# Minibinder changes against lysophospholipase L1

The target is lysophospholipase L1 from Desulfopila.

Target sequence: MIASPSTPRTPAPLFLMLGDSLVAGYNWQQRIPQFTIKNCGVPGATTDELLSSMPKLKTYYSSARMIMVMIGTNDLVMEHYGFIEDLKKIIVFLTQNFAGTEVLVNSLLPMHLRHLGKDTIPRINTQIAEICRKTGSCYVDVYSRFVQSSGNLFQLDGVHITEEGYQLWARTILEHIAFMLEND

Starting binder: MDEEEKFEKRLRKLILDFRKEYREFMEENVGDDDDEFEFSDEQRQYLQDLDSEFFDLLRKLFR

In silico complex, binder last:
């Protein structure tokens, strides 16, 4: 397939992507060619480990147009439910240190984990959304999109997602970006 | 030991084994003076393989 007939004359704006294997495991640059993507996902990362990397992130990137975060999956697998405070610190750091950057914070997904109560992920997602409201970050409700879909979105492990899952996630991200740009 | 206790014990062991390997990798491969924020392709592949092994074992526990 031929690349888009219109390539920007200026460099495509920088979009930093932070998180764990869910972020790391996809070719976001190919899917979202409108941005220069830096995929900073770290397979296996927990929220406190991501928080620890935030000062170093700032030394490498002085600015960005967009930053997205999706973290907490490994915390839940490991039954460390107190990670929401570290996520709040991450979001506060990003909003305070990347002035003018749109910060997108993804909900956790409706993962199939035997050891989690049915309401665990929705309750955490409510807390994430509240943090976003208080910080002015953009809450990206991928959870609801996944629940409403009839597609086959999860791999056999119930945590990693299929190509169809990534397409739905990417569309959800792009819809939020489009909405933000319209309301500038 | 009932099935729930067996599950929790196996889960805890998988987590501990995974975290030990993860921390050892980080201690040996990540320094404050790295030239790039992103991991190299080789480092990323190692972590991806470790992650995949952990979740494959976890899937077997969920059966």
């Amino acid at each position: 397939m031929i690349a888009s007939p219109s390539t920007p004359r200026t460099p495509a704006p920088l979009f930093l992507m932070l998180g764990d294997s869910l972020v790391a495991g996809y070719n976001w640059q190919q899917r979202i060619p409108q941005f220069t993507i830096k995929n900073c996902g770290v397979p296996g990362a927990t929220t406190d480990e991501l928080l620890s990397s935030m000062p170093k992130l700032k030394t490498y990137y002085s600015s960005a147009r967009m930053i997205m975060v999706m973290i907490g999956t490994n915390d839940l697998v490991m039954e460390h439910y107190g990670f929401i405070e570290d996520l709040k610190k991450i979001i506060v750091f990003l909003t305070q240190n990347f002035a003018g950057t749109e910060v997108l914070v993804n909900s956790l997904l409706p993962m199939h984990l035997r050891h989690l109560g049915k309401d665990t992920i929705p309750r955490i997602n409510t807390q994430i959304a509240e943090i976003c409201r208080k910080t002015g970050s953009c809450y990206v409700d991928v959870y609801s999109r996944f629940v409403q879909s009839s597609g086959n979105l999860f791999q056999l492990d119930g945590v990693h997602i299929t190509e169809e899952g990534y397409q739905l996630w990417a569309r959800t991200i792009l819809e939020h970006i489009a909405f933000m740009l319209e309301n500038d | 030991m009932d099935e729930e206790e067996k599950f929790e014990k196996r889960l805890r062991k998988l987590i501990l084994d995974f975290r030990k390997e993860y921390r050892e990798f980080m201690e040996e491969n990540v320094g404050d003076d790295d030239d790039e924020f992103e991991f190299s392709d080789e480092q990323r592949q190692y972590l991806q393989d470790l992650d995949s092994e952990f979740f494959d074992l976890l899937r077997k526990l969920f059966r």

All structures and effects on binding described here are computed predictions, not laboratory measurements.

## D51T

What does D51T do in the binder's second helix?

Predicted affinity falls sharply, and the starting design stays. Binder Asp51 lies against target Pro43 and hydrogen-bonds to target His160, whereas the mutant cannot be placed reliably. Threonine probably cannot stand in for the charged carboxylate.

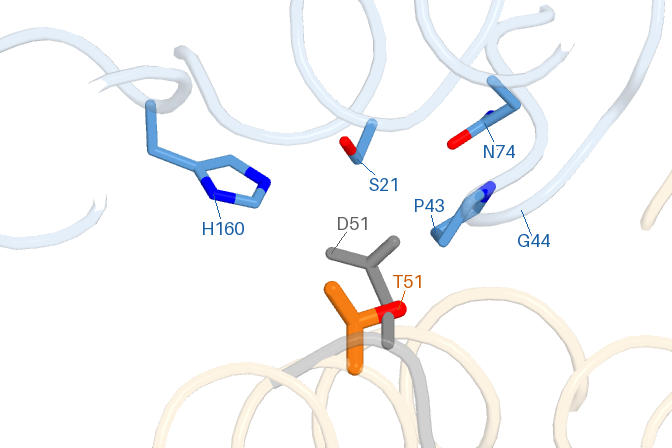
D51T is overlaid on the earlier pose, with the old side chain gray, the new one orange, and target residues including Pro43 and His160 blue. In every panel, a dashed line is a polar contact in that particular model; only those that persist from model to model count as bonds in the text.

## F37L

How does F37L fare in the binder's loop?

It brings a large fall in predicted affinity and is dropped. Binder Phe37 nestles among target Cys40, Ser53, Lys56 and Leu57. With leucine, no dependable complex emerges, suggesting that hydrophobicity alone does not satisfy this patch.

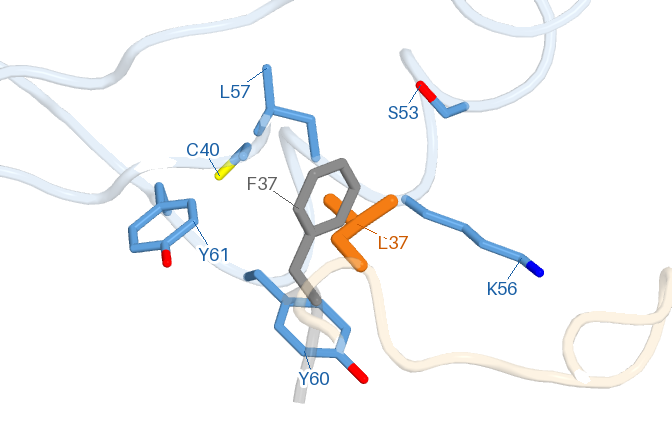
F37L is shown beside target Cys40, Ser53, Lys56 and Leu57.

## F37V

What about F37V at the same position?

Predicted affinity again falls steeply, so binder Phe37 stays. The mutant's placement is uncertain, but short, branched valine is unlikely to span the target surface from Cys40 to Leu57 as the ring does.

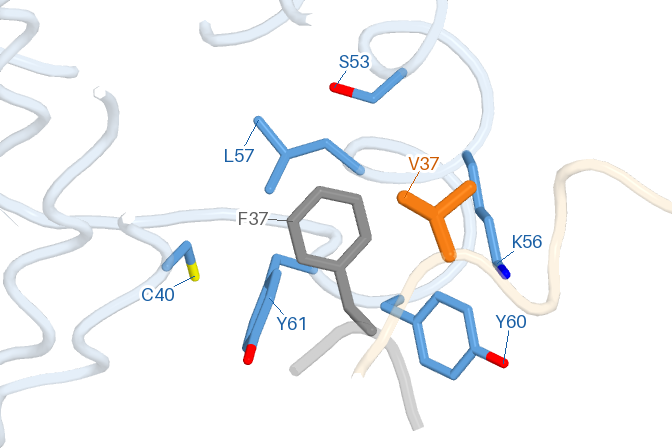
F37V is overlaid on the earlier pose near target Cys40, Lys56 and Leu57.

## L47F/F62R

What follows from L47F/F62R in the second helix?

Predicted affinity falls, and neither change is kept. Binder Leu47 rests on target Pro43, and binder Phe62 on target Leu113, Arg114 and His115. The mutant has no trustworthy placement. A ring might crowd the proline, or the new arginine might repel target Arg114.

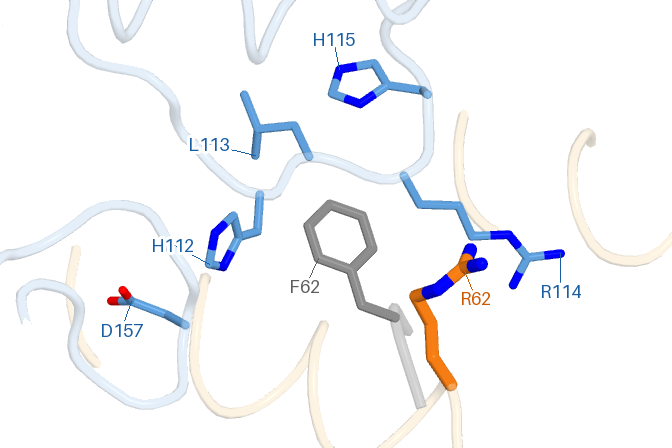
F62R is overlaid on the earlier pose near target Leu113, Arg114 and His115.

## F18T/F37Y

How does the binder respond to F18T/F37Y?

Its predicted affinity falls a long way, and the pair is discarded. Binder Phe18, in the first helix, covers target Gly44 and Met78. Threonine offers less nonpolar surface there, while tyrosine adds a polar hydroxyl to the loop's ring. Either could be responsible, and the complex is too uncertain to tell.

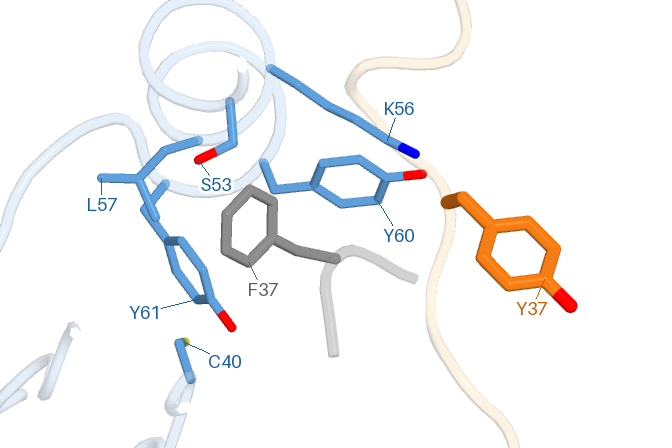
F37Y is overlaid on the earlier pose near target Cys40, Leu57 and Tyr61.

## F55S/R59L

Where does F55S/R59L take the design?

Predicted affinity falls heavily, leaving the starting design in place. In the second helix, binder Phe55 contacts target Val77, Asp157, Val159 and His160, and binder Arg59 meets target Leu156 and Asp157. The mutant finds no clear binding position, plausibly because it gives up both a broad ring and a positive charge near an aspartate.

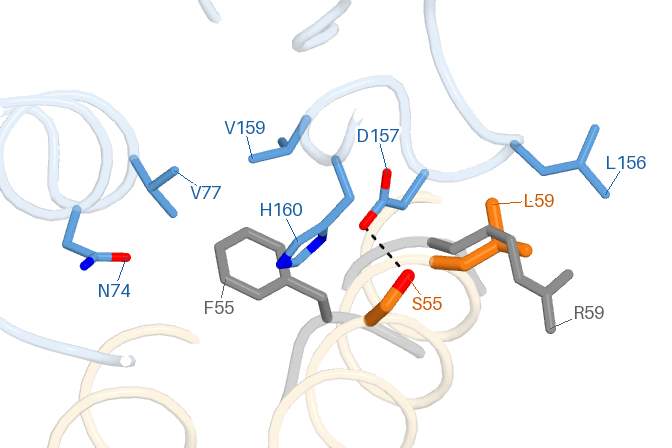
F55S/R59L is shown with target Val77, Leu156, Asp157, Val159 and His160.

## I15V/R19K

What is the effect of I15V/R19K in the first helix?

A large fall in predicted affinity rules this mutant out. Binder Ile15 and Arg19 both touch target Met78, and the arginine also forms a salt bridge with target Glu49 and a hydrogen bond to the backbone of target Gly44. The new contacts are unresolved. Since hydrophobic character and charge are preserved, reach or hydrogen-bond geometry may matter.

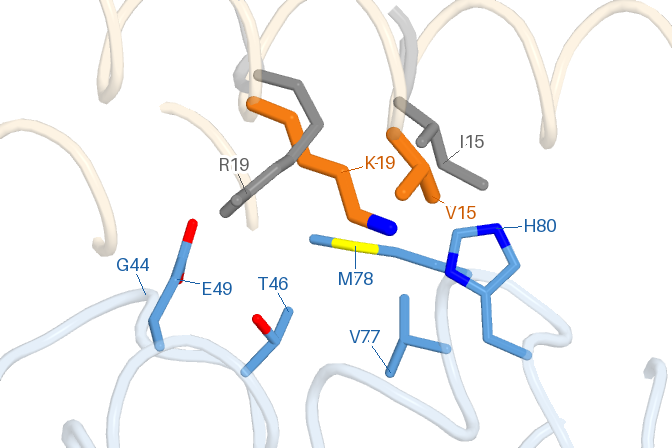
I15V/R19K is overlaid on the earlier pose near target Gly44, Glu49 and Met78.

## F7Q/F37E

What happens with F7Q/F37E?

Predicted affinity falls sharply, and both phenylalanines stay. Binder Phe7, in the first helix, leans on target Arg114 and His115. The mutant cannot be positioned with confidence. Losing that ring may hurt, as may putting a charge into the partly nonpolar patch around target Cys40 and Leu57.

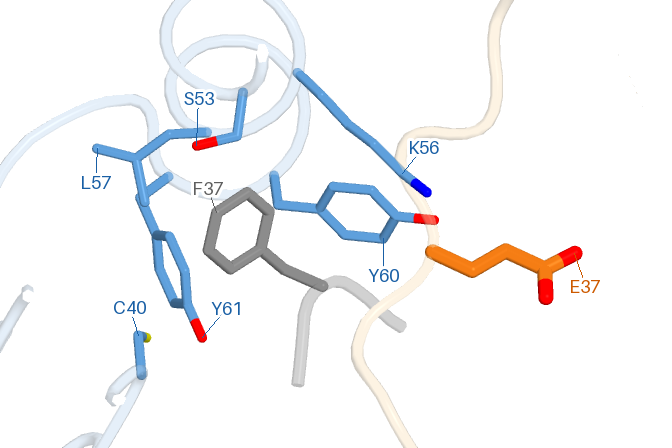
F37E is overlaid on the earlier pose near target Cys40, Lys56 and Leu57.

## E36D/F37V

How does the loop pair E36D/F37V perform?

It is set aside after a steep fall in predicted affinity. Binder Glu36 has no consistent target contact, and the mutant's placement is unreliable. F37V alone already causes a large fall, so this says little about E36D.

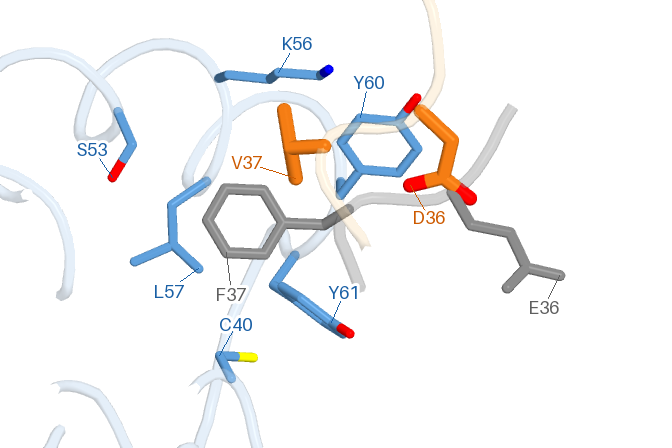
E36D/F37V is overlaid on the earlier pose near target Ser53, Lys56 and Tyr60.

## L11N

What does L11N do in the first helix?

Predicted affinity falls greatly, so the start remains the best design so far. Binder Leu11 only grazes target Glu79 and His115, and the mutant yields no reliable complex. These contacts do not explain the result. Asparagine, a poor helix former, may unsettle the binder's own fold.

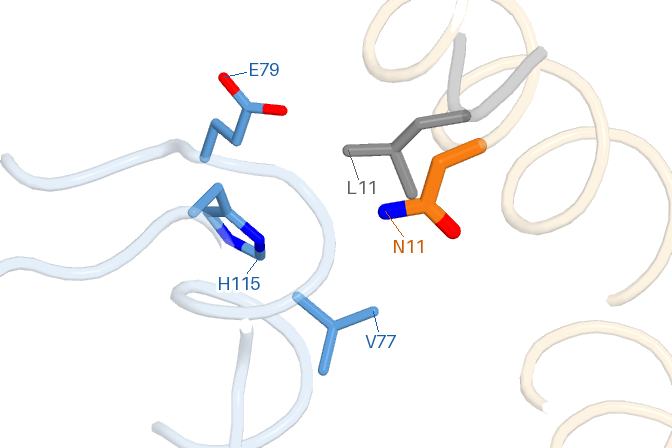
L11N is shown near target Val77, Glu79 and His115.

## Q48L

How does Q48L fare in the second helix?

Predicted affinity rises, making this the best design so far. Binder Gln48 contacts only target Pro43, while leucine also reaches target Ser21, Ala24 and Gly25. A nonpolar side chain probably fits more snugly over these small residues. Elsewhere, binder Asp51 gains contact with target Ser21, and binder Phe18 loses target Met78.

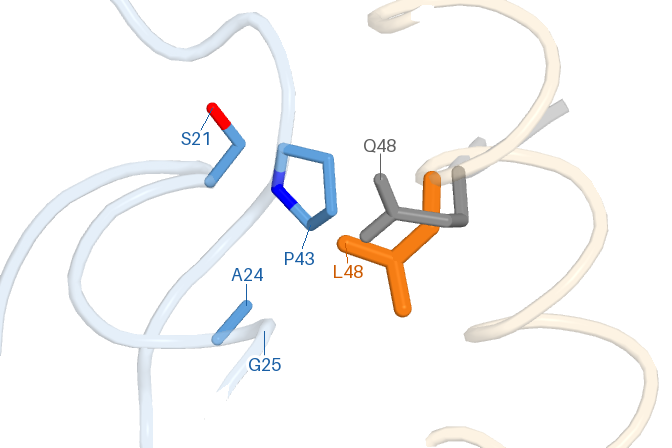
Q48L is shown with target Ser21, Ala24, Gly25 and Pro43.

## E8N/Y22R

What comes of adding E8N/Y22R in the first helix?

Both changes are kept, as predicted affinity rises. Binder Glu8 sits near the similarly charged target Glu79, whereas Asn8 makes no lasting contact. Binder Tyr22 touches target Val42 and Gly44 and hydrogen-bonds to Glu49. Arginine retains the Gly44 contact, forms a salt bridge with Glu49 and hydrogen-bonds to the backbone of target Pro43. Better charge matching at either site could explain the gain.

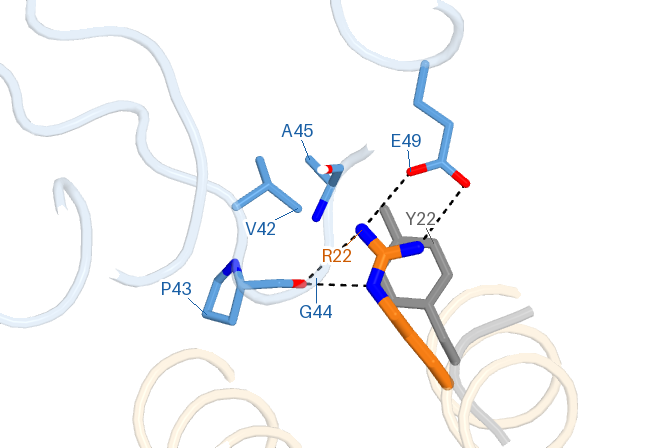
Y22R is shown with target Val42, Pro43, Gly44 and Glu49.

## D35G/F55N

Which way does D35G/F55N move the prediction?

Predicted affinity falls far below that of the best design so far, which stands. In the loop, binder Asp35 rests against target Tyr60, which glycine hardly reaches. Binder Asn55 hydrogen-bonds to target Gln155 and His160 but loses the ring's contacts with target Val77, Asp157 and Val159. As with serine, a small polar residue seems a poor substitute, though a more flexible loop may contribute.

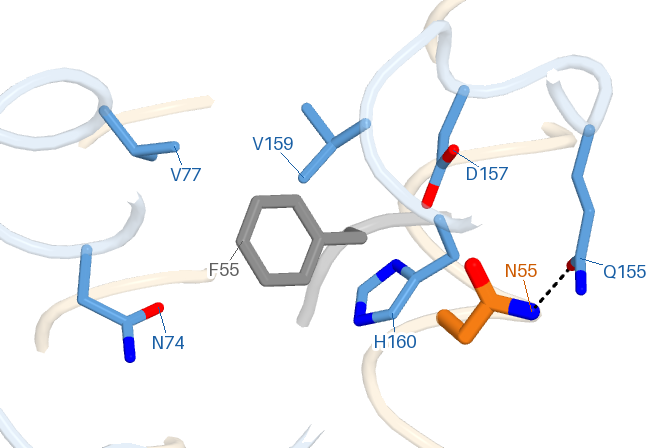
F55N is shown with target Val77, Gln155, Val159 and His160.

## L47R/L58M

What results from L47R/L58M in the second helix?

The fall in predicted affinity is large, and both leucines stay. Binder Leu47 covers target Pro43, while binder Leu58 just brushes target Val77 and Leu113. The mutant's position is unresolved. Both phenylalanine and arginine may fit the proline less well than leucine, but neither is tested alone.

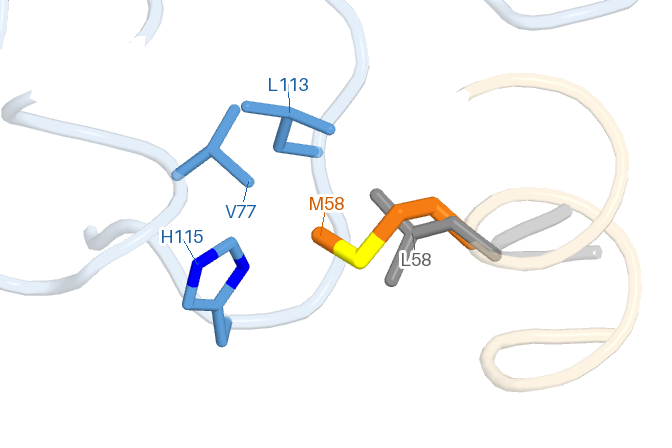
L58M is overlaid on the earlier pose near target Val77, Leu113 and His115.

## E36D/F62Q

How does the design respond to E36D/F62Q?

Its predicted affinity rises, and both changes carry forward. Binder Phe62 lies across target Leu113, Arg114 and His115, whereas glutamine rests on Arg114 and hydrogen-bonds to its backbone. Binder residue 36 shifts its faint contact from target Ser53 to Tyr60. Nearby, binder Glu38 gains a hydrogen bond to the backbone of target Asn39, while binder Arg44 loses one to target Gly41. The benefit could come from the glutamine, the adjusted loop or both.

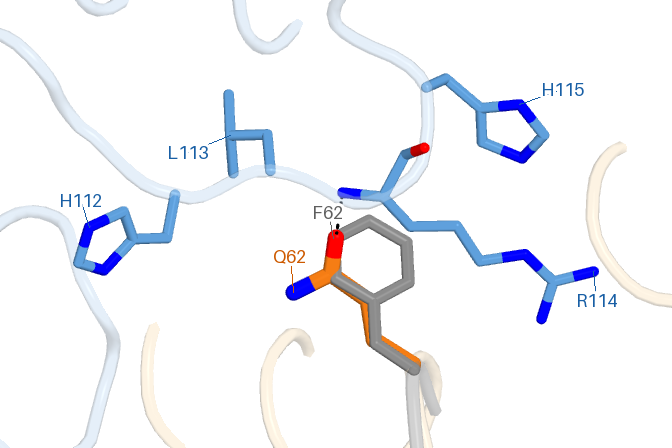
F62Q is shown with target Leu113, Arg114 and His115.

## D51H/Q62F

What does D51H/Q62F do?

Predicted affinity falls steeply, and neither change is adopted. Binder His51 keeps aspartate's hydrogen bonds to target Ser21 and His160 and adds one to target Asn74, but leaves target Pro43. Binder Phe62 gives up the backbone bond to target Arg114, and binder Glu4 loses its salt bridge to that residue. Given D51T, the missing carboxylate is a plausible cause, although the two changes are not separated.

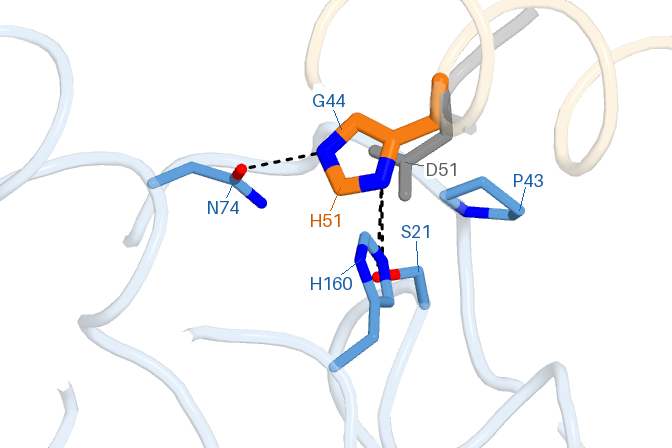
D51H is shown with target Ser21, Pro43, Asn74 and His160.

## The final design and what the target wants

The best design overall carries E8N/Y22R/E36D/Q48L/F62Q, with a confidently modelled interface and predicted affinity far above the start.

Final binder: MDEEEKFNKRLRKLILDFRKERREFMEENVGDDDDDFEFSDEQRQYLLDLDSEFFDLLRKLQR

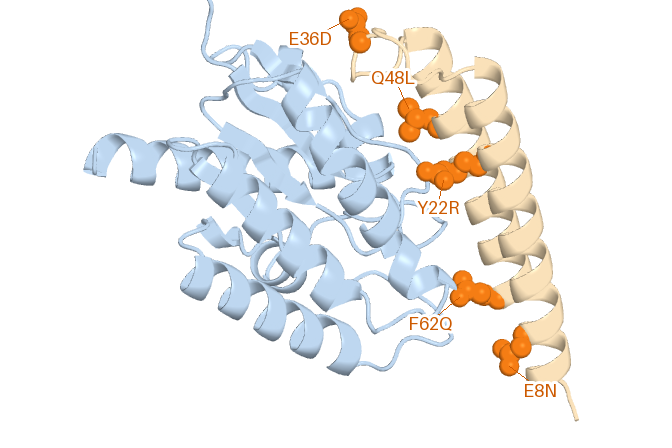
The final complex shows the target in pale blue and the binder in pale orange, with changed side chains as orange spheres.

The predictions favor a binder with phenylalanine at 37, against target Cys40 and Leu57, aspartate at 51, bonding to target Ser21 and His160, and leucine at 48, over target Ala24 and Pro43. Single changes support each of these, as well as keeping binder Leu11.

Paired changes give less certain support to nonpolar binder residues Phe7, Ile15, Phe18, Leu47 and Phe55, and to arginines at 19 and 22 facing target Glu49. They also point to a neutral residue at binder position 8 and a glutamine at 62 that reaches the backbone of target Arg114.

The predictions argue against shrinking the rings at binder positions 37 and 55, removing the carboxylate at 51, or assuming that a chemically similar side chain will fit the same site.